Side-chain substitutions in a nanobody against an Acinetobacter protein

The target was a DUF4468 domain-containing protein from Acinetobacter gerneri.

Target sequence: MFKSILTMSSIFYALSAATLSFATPVIVKDDQISDLIKKVEYRSQQDEKQITKIENQMLDRASWNIKCKYKVFDDTKVCLMQKGDLSVLHLNNQFIVNIGEKVLKNSMVSVKIDNHKIFQDREGLFRNANTMIEQFKRGNFVFARYVTSSKNQEIERKISLAGFTEAFNDMESQFLSLNNENKMKNL

Starting nanobody, numbered sequentially along the chain: DVQLVESGGGLVQPGGSLRLSCAASGFTFIFYTMSWFRQAPGKEREFIGAIDLFEEPSYYAVSEKGRFTISRDNSKNTLYLQMNSLRPEDTAVYYCAAALLNVAGSKVEDYYYWGQGTLVTVSS

Here is the predicted structure of the unmutated complex.
């Protein structure tokens, strides 16, 4: 609804005011008009590129779901960050990664971040996951291979890490802000 | 080793109440979604409901919603089922089950660990 009326209107208003006052031709050469149009087009393309970049960053961050809670009677801080088959849990002083959906009981899950070394653990539950998380922050994709319980079939998954660092920092900010205020309200 | 032990079953008259408990050990309780199932004689195991690590129950009270309430106490590693307004058709063996965060659902296959069950009989 807000197509810029100003760009074309501003040009015409300047020219029309000049033409009413002048019987002689306005000295605006075609190459000067062409240069102005090219400058306006270039700036418009750069603005669109910047807007698209911001929109993509917002979509990437929004692909990660975060939930946090302070559990008064357990004295426990917990945050969970999820996208598809990948979950990161921050429980008190520990990070745990869970990868896979409906993984067959007692089966191994193999995980590779980009071209780095493979992680493996039963049922896709990776305790003491600090190294994996640091690779997630730097990486682009997680590749997972596992057997599903529902079909007893080996499958492979590719999970984009776009937005991971922003989401992880947001989760950690929320985790640190969990406080006694919730404890007082629950008493 | 993992253990899930149900208790609190027994004989109750129609309209009565029971509270079932499931004591869990051998795994880190908070990492698991906990659920209740039941199995009446001659029938398949039926999903009742589940509750996640945030203590937020999924929708899955049986078809007569509001009679059953799932809760958990993570400090005691214990899952609960409060059953009110009991009817003869609630007669069943009640099972506690556990699944990891990304596995849990409403199907028997979604759950890794199971208790042995506790019998609830609703009869006059």

All structures and outcomes described here were computed, and none was confirmed by experiment.

The first round changed binder Leu100, which rested against target Leu125 from the CDR3 loop, to Trp. The substitution was predicted to make the nanobody neither tighter nor looser than the starting design, which remained the template for further changes. Tryptophan still touched only Leu125, so its extra bulk apparently found nothing to cover.

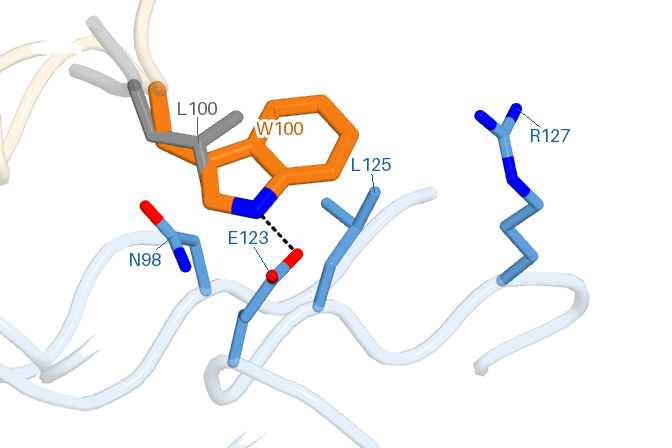
Binder Leu100 to Trp, with the old side chain in gray, the new one in orange, and target Asn98, Glu123, Leu125 and Arg127 in blue. The close-ups each come from a single predicted structure, whose polar contacts are dashed; only those that persist from model to model count as bonds in the text.

Round two changed binder Phe54 to Arg and Tyr113 to Leu. Phe54, in CDR2, had covered target Lys67, Cys68, Lys69, Val78 and Leu80, while Tyr113 lay against target Lys105. Predicted affinity worsened greatly, and both substitutions were dropped. The variant could not be placed reliably on the target, so its contacts were unknown. A positive charge would plausibly suit this lysine-flanked hydrophobic patch poorly, but neither change was tested alone.

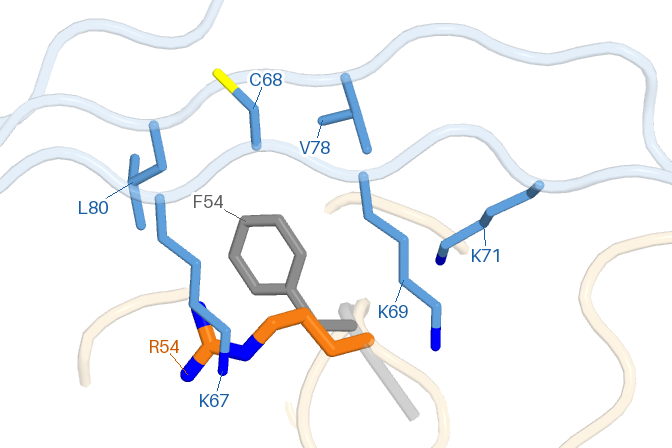
Binder Phe54 to Arg, overlaid on the template's pose beside target Lys67, Lys69, Val78 and Leu80.

Round three changed binder Leu101, which touched only target Leu80, to Phe. Introduced into the template, it produced a large gain in predicted binding and was carried forward. The ring kept Leu80 and also reached target Ser87, Leu89 and Asn98. A broad, flat side chain probably covered this face of the target's strands more fully than leucine could.

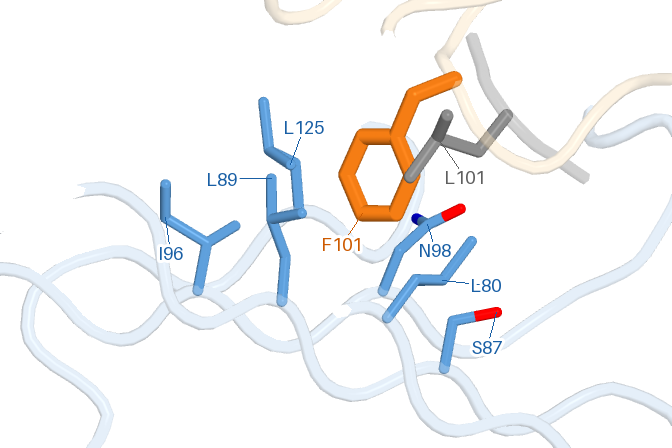
Binder Leu101 to Phe, with target Leu80, Ser87, Leu89 and Asn98.

Round four changed binder Phe31 to Lys, Phe54 to Met and Phe101 to Met. Phe31, in CDR1, had contacted target Leu89, Leu91, Ile96 and Arg127, and the other two rings shared target Leu80. Modelled binding deteriorated sharply versus the template, which was kept. The nanobody shifted, Lys31 retained only Ile96, and neither methionine reached Leu80. Reduced hydrophobic contact was the likely cause, though no single position could be blamed.

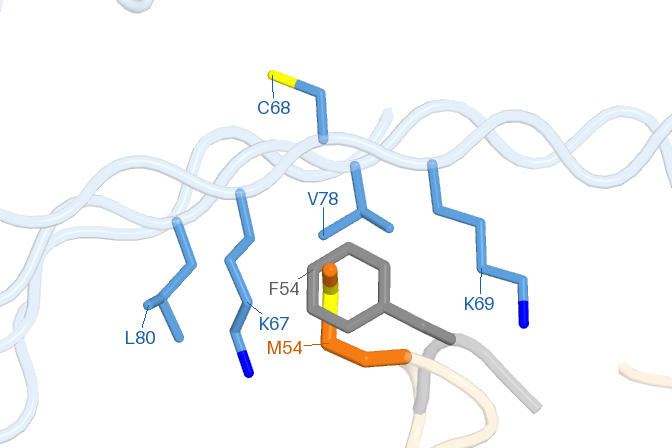
Binder Phe54 to Met, with target Lys67, Lys69, Val78 and Leu80.

Round five changed binder Phe31, on the patch around target Leu91, to Tyr. The variant's computed affinity was on par with the template's, and it was not adopted. Tyrosine kept the hydrophobic contacts, lost target Arg127 and hydrogen-bonded to target Gln94. That bond may merely have replaced one with water.

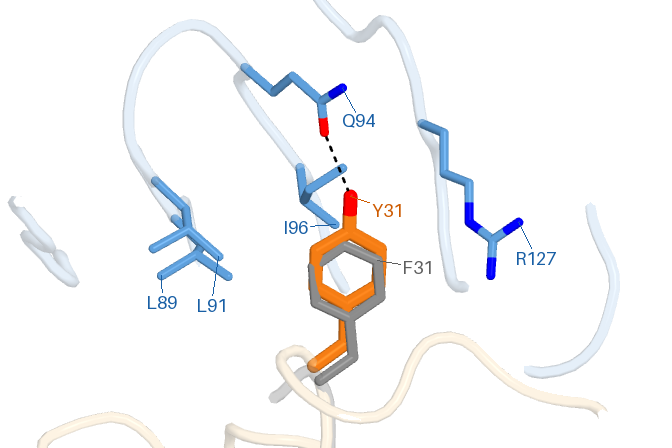
Binder Phe31 to Tyr, with target Leu89, Leu91, Gln94 and Ile96.

Round six paired binder Phe31 to Tyr with Tyr112 to Met. Tyr112 had touched target Val103, Lys105 and Glu123 and hydrogen-bonded to the first two. The pair was predicted to make a tighter binder and entered the template. Tyr31 stayed on its hydrophobic patch, and Met112 lay against Lys105 and Glu123 without those bonds. Binder Tyr113 gained a hydrogen bond to Glu123, and binder Leu100 met target Leu125. Since Tyr31 alone had been neutral, the benefit probably came from Met112 or from the combination.

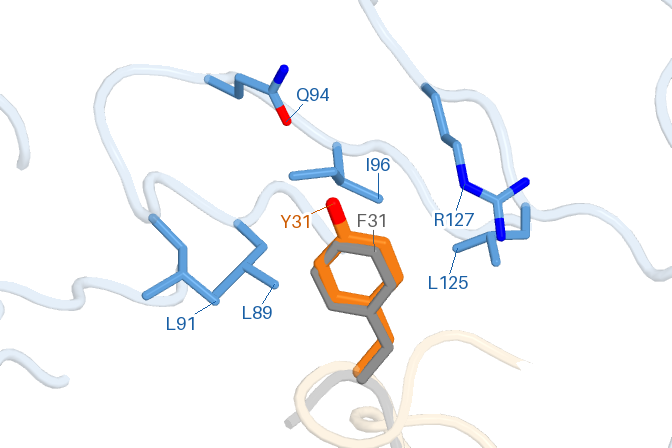
Binder Phe31 to Tyr, with target Leu89, Leu91, Ile96 and Leu125.

Round seven changed binder Tyr31 to Ala and Phe101 to Ser. Both rings had contacted target Leu89 and Ile96. Predicted affinity fell steeply, and the template stood. Ala31 only grazed Leu89, and Ser101 made no lasting contact, suggesting that these short side chains left the hydrophobic surface uncovered.

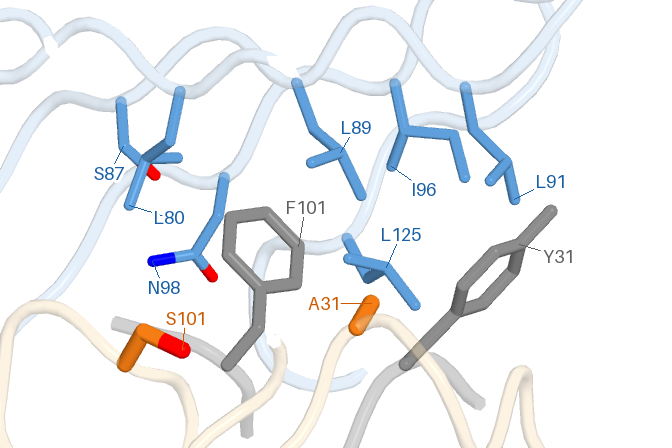
Binder Tyr31 to Ala and Phe101 to Ser, with target Leu80, Leu89, Leu91 and Ile96.

Round eight changed binder Glu55 to Asp and Met112 back to Tyr. Glu55 had formed a salt bridge with target Lys71 near target Asp74, while Met112 touched target Lys105 and Glu123. Together the substitutions produced no net change in modelled binding and were set aside. Asp55 kept the bridge. Tyr112 recovered its hydrogen bonds as binder Tyr113 lost its own, possibly an even trade, which left any advantage of methionine uncertain.

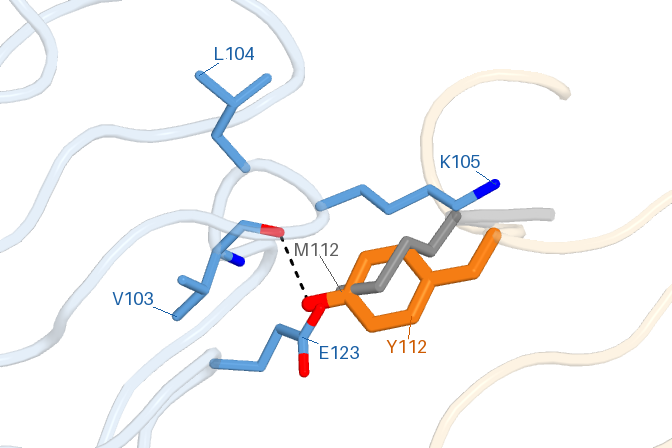
Binder Met112 to Tyr, with target Val103, Lys105 and Glu123.

Round nine changed binder Leu53 to Trp. The leucine had touched target Val78, with its backbone hydrogen-bonded to target Lys71. Predicted binding deteriorated greatly, so leucine stayed. Tryptophan kept both contacts and added target Leu80 and Leu89, while binder Tyr31 lost target Leu91. Crowding of neighbouring residues was possible, but the contacts did not explain so large a loss.

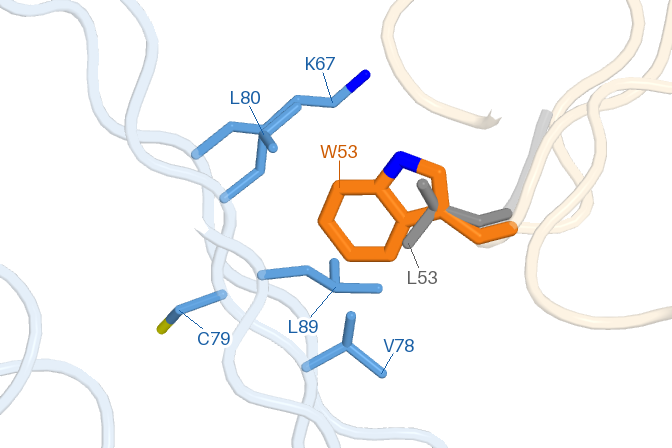
Binder Leu53 to Trp, with target Val78, Leu80 and Leu89.

Round ten changed binder Tyr31 to Leu, Glu55 to Asp and Asn102 to Pro. On the target, Tyr31 had covered Leu89, Leu91 and Ile96, Glu55 had paired with Lys71, and Asn102 had hydrogen-bonded to Asn98. Computed affinity improved, and this variant became the template. Leu31 touched target Ile96 and Leu125, Asp55 kept the salt bridge, and Pro102 lay against target Gln82 and Ser87. The backbone of binder Phe101 now bonded to Asn98, and binder Thr28 to target Arg127. Proline may have steadied CDR3, although its contribution was not isolated.

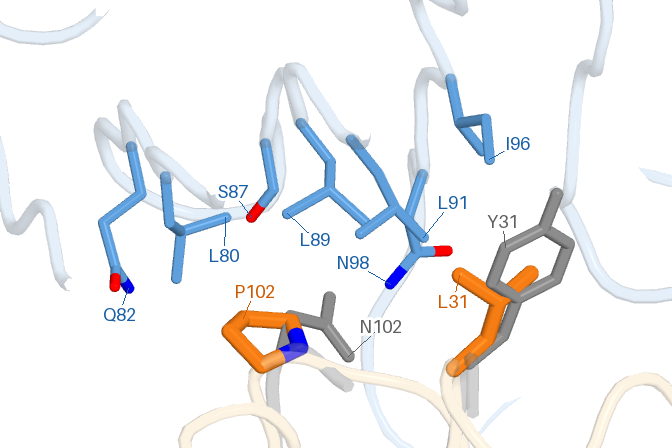
Binder Tyr31 to Leu and Asn102 to Pro, with target Gln82, Ser87, Ile96 and Asn98.

Round eleven changed binder Ile30 to Leu and Pro102 to Ser. Ile30 had touched target Leu91, and Pro102 had touched target Gln82 and Ser87. The nanobody was predicted to be neither tighter nor looser, leaving the template unchanged. Leu30 only brushed target Lys71 and Asp74, while Ser102 hydrogen-bonded to target Asn98 and, through its backbone, to Gln82. These polar contacts may have offset the lost packing.

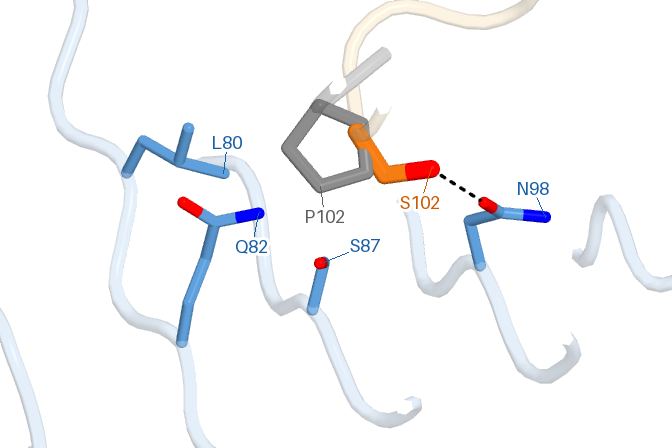
Binder Pro102 to Ser, with target Gln82, Ser87 and Asn98.

Round twelve changed binder Ile30 to Val, Glu56 to Arg and Leu100 to Ile. On the target, Ile30 had touched Leu91, Glu56 had formed salt bridges with Lys67 and Lys69, and Leu100 had met Asn98 and Leu125. Predicted affinity worsened, and the variant was discarded. Ile100 preserved its contacts and Val30 scarcely reached Leu91, while Arg56 put a positive charge beside both lysines. Repulsion was a likely, though unisolated, cause.

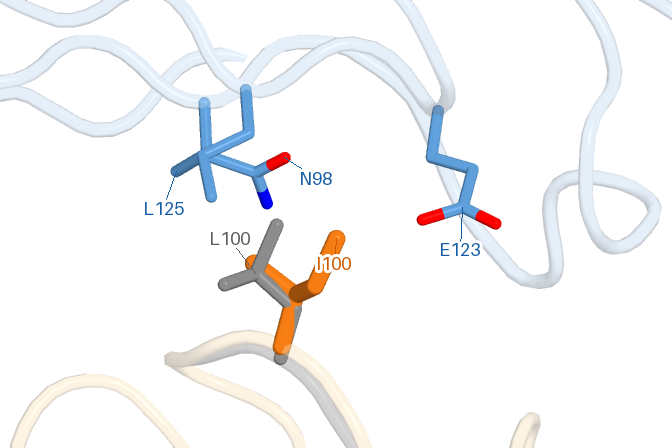
Binder Leu100 to Ile, with target Asn98, Glu123 and Leu125.

Round thirteen changed binder Met112, which lay against target Lys105 and Glu123, to Leu. The substitution produced no net change in predicted binding, and methionine was retained. Leucine touched only Lys105, suggesting that packing against Glu123 from this position mattered little.

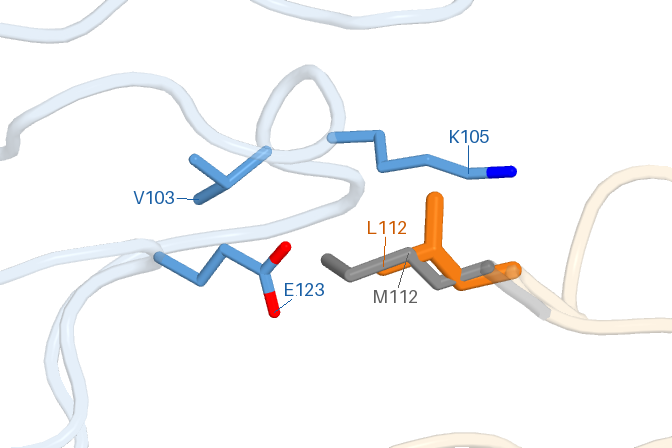
Binder Met112 to Leu, with target Val103, Lys105 and Glu123.

Round fourteen changed binder Tyr32, in marginal contact with target Glu123, to Arg. Modelled binding deteriorated versus the template, so tyrosine stayed. Arginine formed a salt bridge with Glu123, but binder Leu31 lost target Leu125, binder Pro102 lost target Gln82, and binder Phe101 lost its backbone bond to target Asn98. The new charge pair apparently did not repay these disturbances.

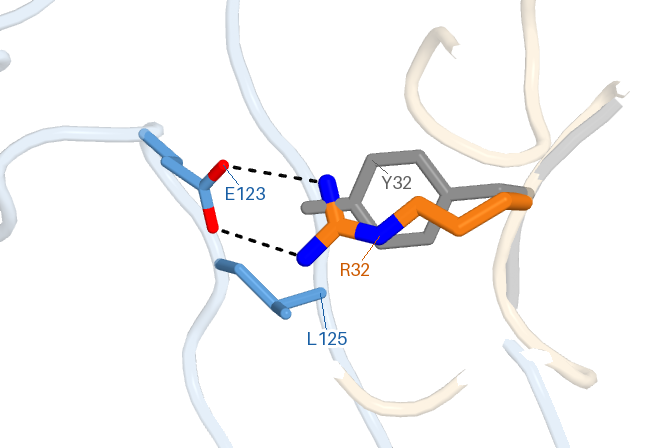
Binder Tyr32 to Arg, with target Glu123 and Leu125.

Round fifteen changed binder Thr28, which hydrogen-bonded to target Arg127, to Trp. Computed affinity was on par with the template's, and threonine remained. Tryptophan spread over target Leu91, Gln94, Ile96 and Arg127, perhaps gaining about as much from packing as it gave up with the hydrogen bond.

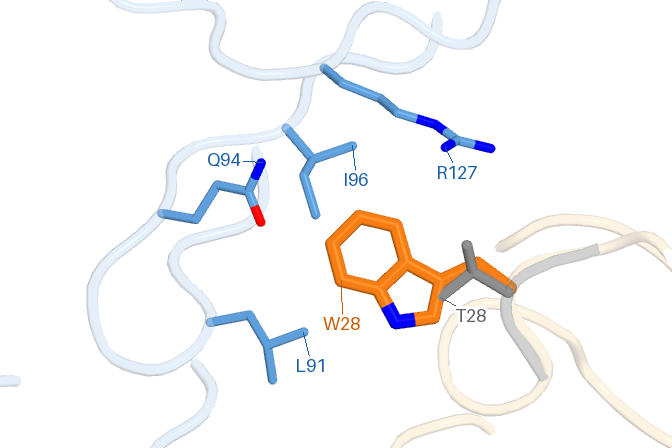
Binder Thr28 to Trp, with target Leu91, Gln94, Ile96 and Arg127.

Round sixteen changed binder Glu56 to Asp and Phe101 to Asp. Glu56 had paired with target Lys67 and Lys69, and Phe101 had covered target Leu80, Ser87, Leu89, Ile96 and Asn98. The pair was predicted to make a looser binder and was dropped. Asp56 kept both salt bridges, whereas Asp101 lost the ring's contacts and sat near the like charge of target Glu101. Position 101 was therefore the likelier source of the loss.

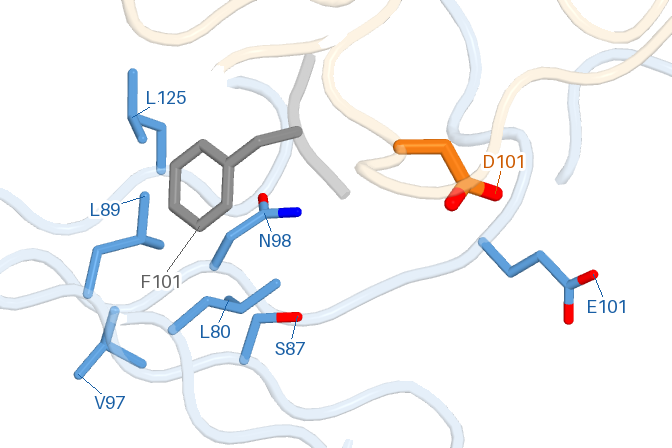
Binder Phe101 to Asp, with target Leu80, Leu89, Asn98 and Glu101.

Round seventeen changed binder Leu100 to Arg and Phe101 to Leu. Leu100 had touched target Asn98 and Leu125, next to the patch beneath Phe101. Predicted affinity worsened, and the template was kept. Arg100 hydrogen-bonded to Asn98 and to the backbones of target Ile99 and Glu123, but Leu101 held only its backbone bond to Asn98. As round three suggested, losing the ring was probably costly, and arginine's new contacts did not appear to compensate.

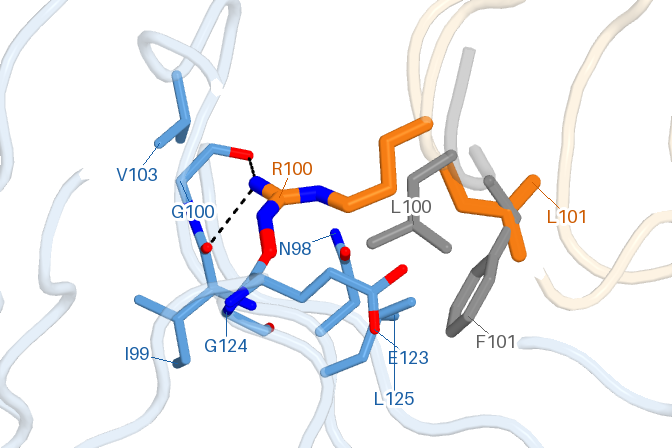
Binder Leu100 to Arg and Phe101 to Leu, with target Asn98, Ile99, Glu123 and Leu125.

The best design overall was that of round ten, predicted to bind far better than the start. It differed from the start by carrying Leu31, Asp55, Phe101, Pro102 and Met112.

Final sequence: DVQLVESGGGLVQPGGSLRLSCAASGFTFILYTMSWFRQAPGKEREFIGAIDLFDEPSYYAVSEKGRFTISRDNSKNTLYLQMNSLRPEDTAVYYCAAALFPVAGSKVEDYMYWGQGTLVTVSS

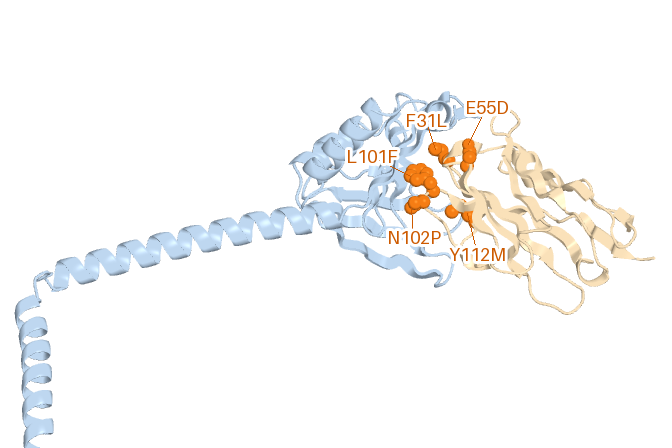
The final complex, with the target in pale blue, the binder in pale orange, and side chains that differ from the start as orange spheres.

The predictions favored a binder that covered the hydrophobic face of the target's strands. The clearest preference was for Phe at binder position 101, over target Leu80, Leu89 and Ile96. Combined substitutions also supported keeping binder Phe54 over target Val78 and Leu80, and a sizeable hydrophobic residue (Phe, Tyr or Leu) at position 31. Around this core, the favored designs had acidic residues at binder positions 55 and 56, facing target Lys67, Lys69 and Lys71. Binder position 102 accepted Pro or Ser, and position 112 accepted Met or Leu against target Lys105.

The predictions disfavored Trp at binder position 53 and Arg at 32, even though each added contacts of its own. They also disfavored variants carrying small or charged residues at 31 or 101, or Arg at 54 or 56 beside the target's lysines.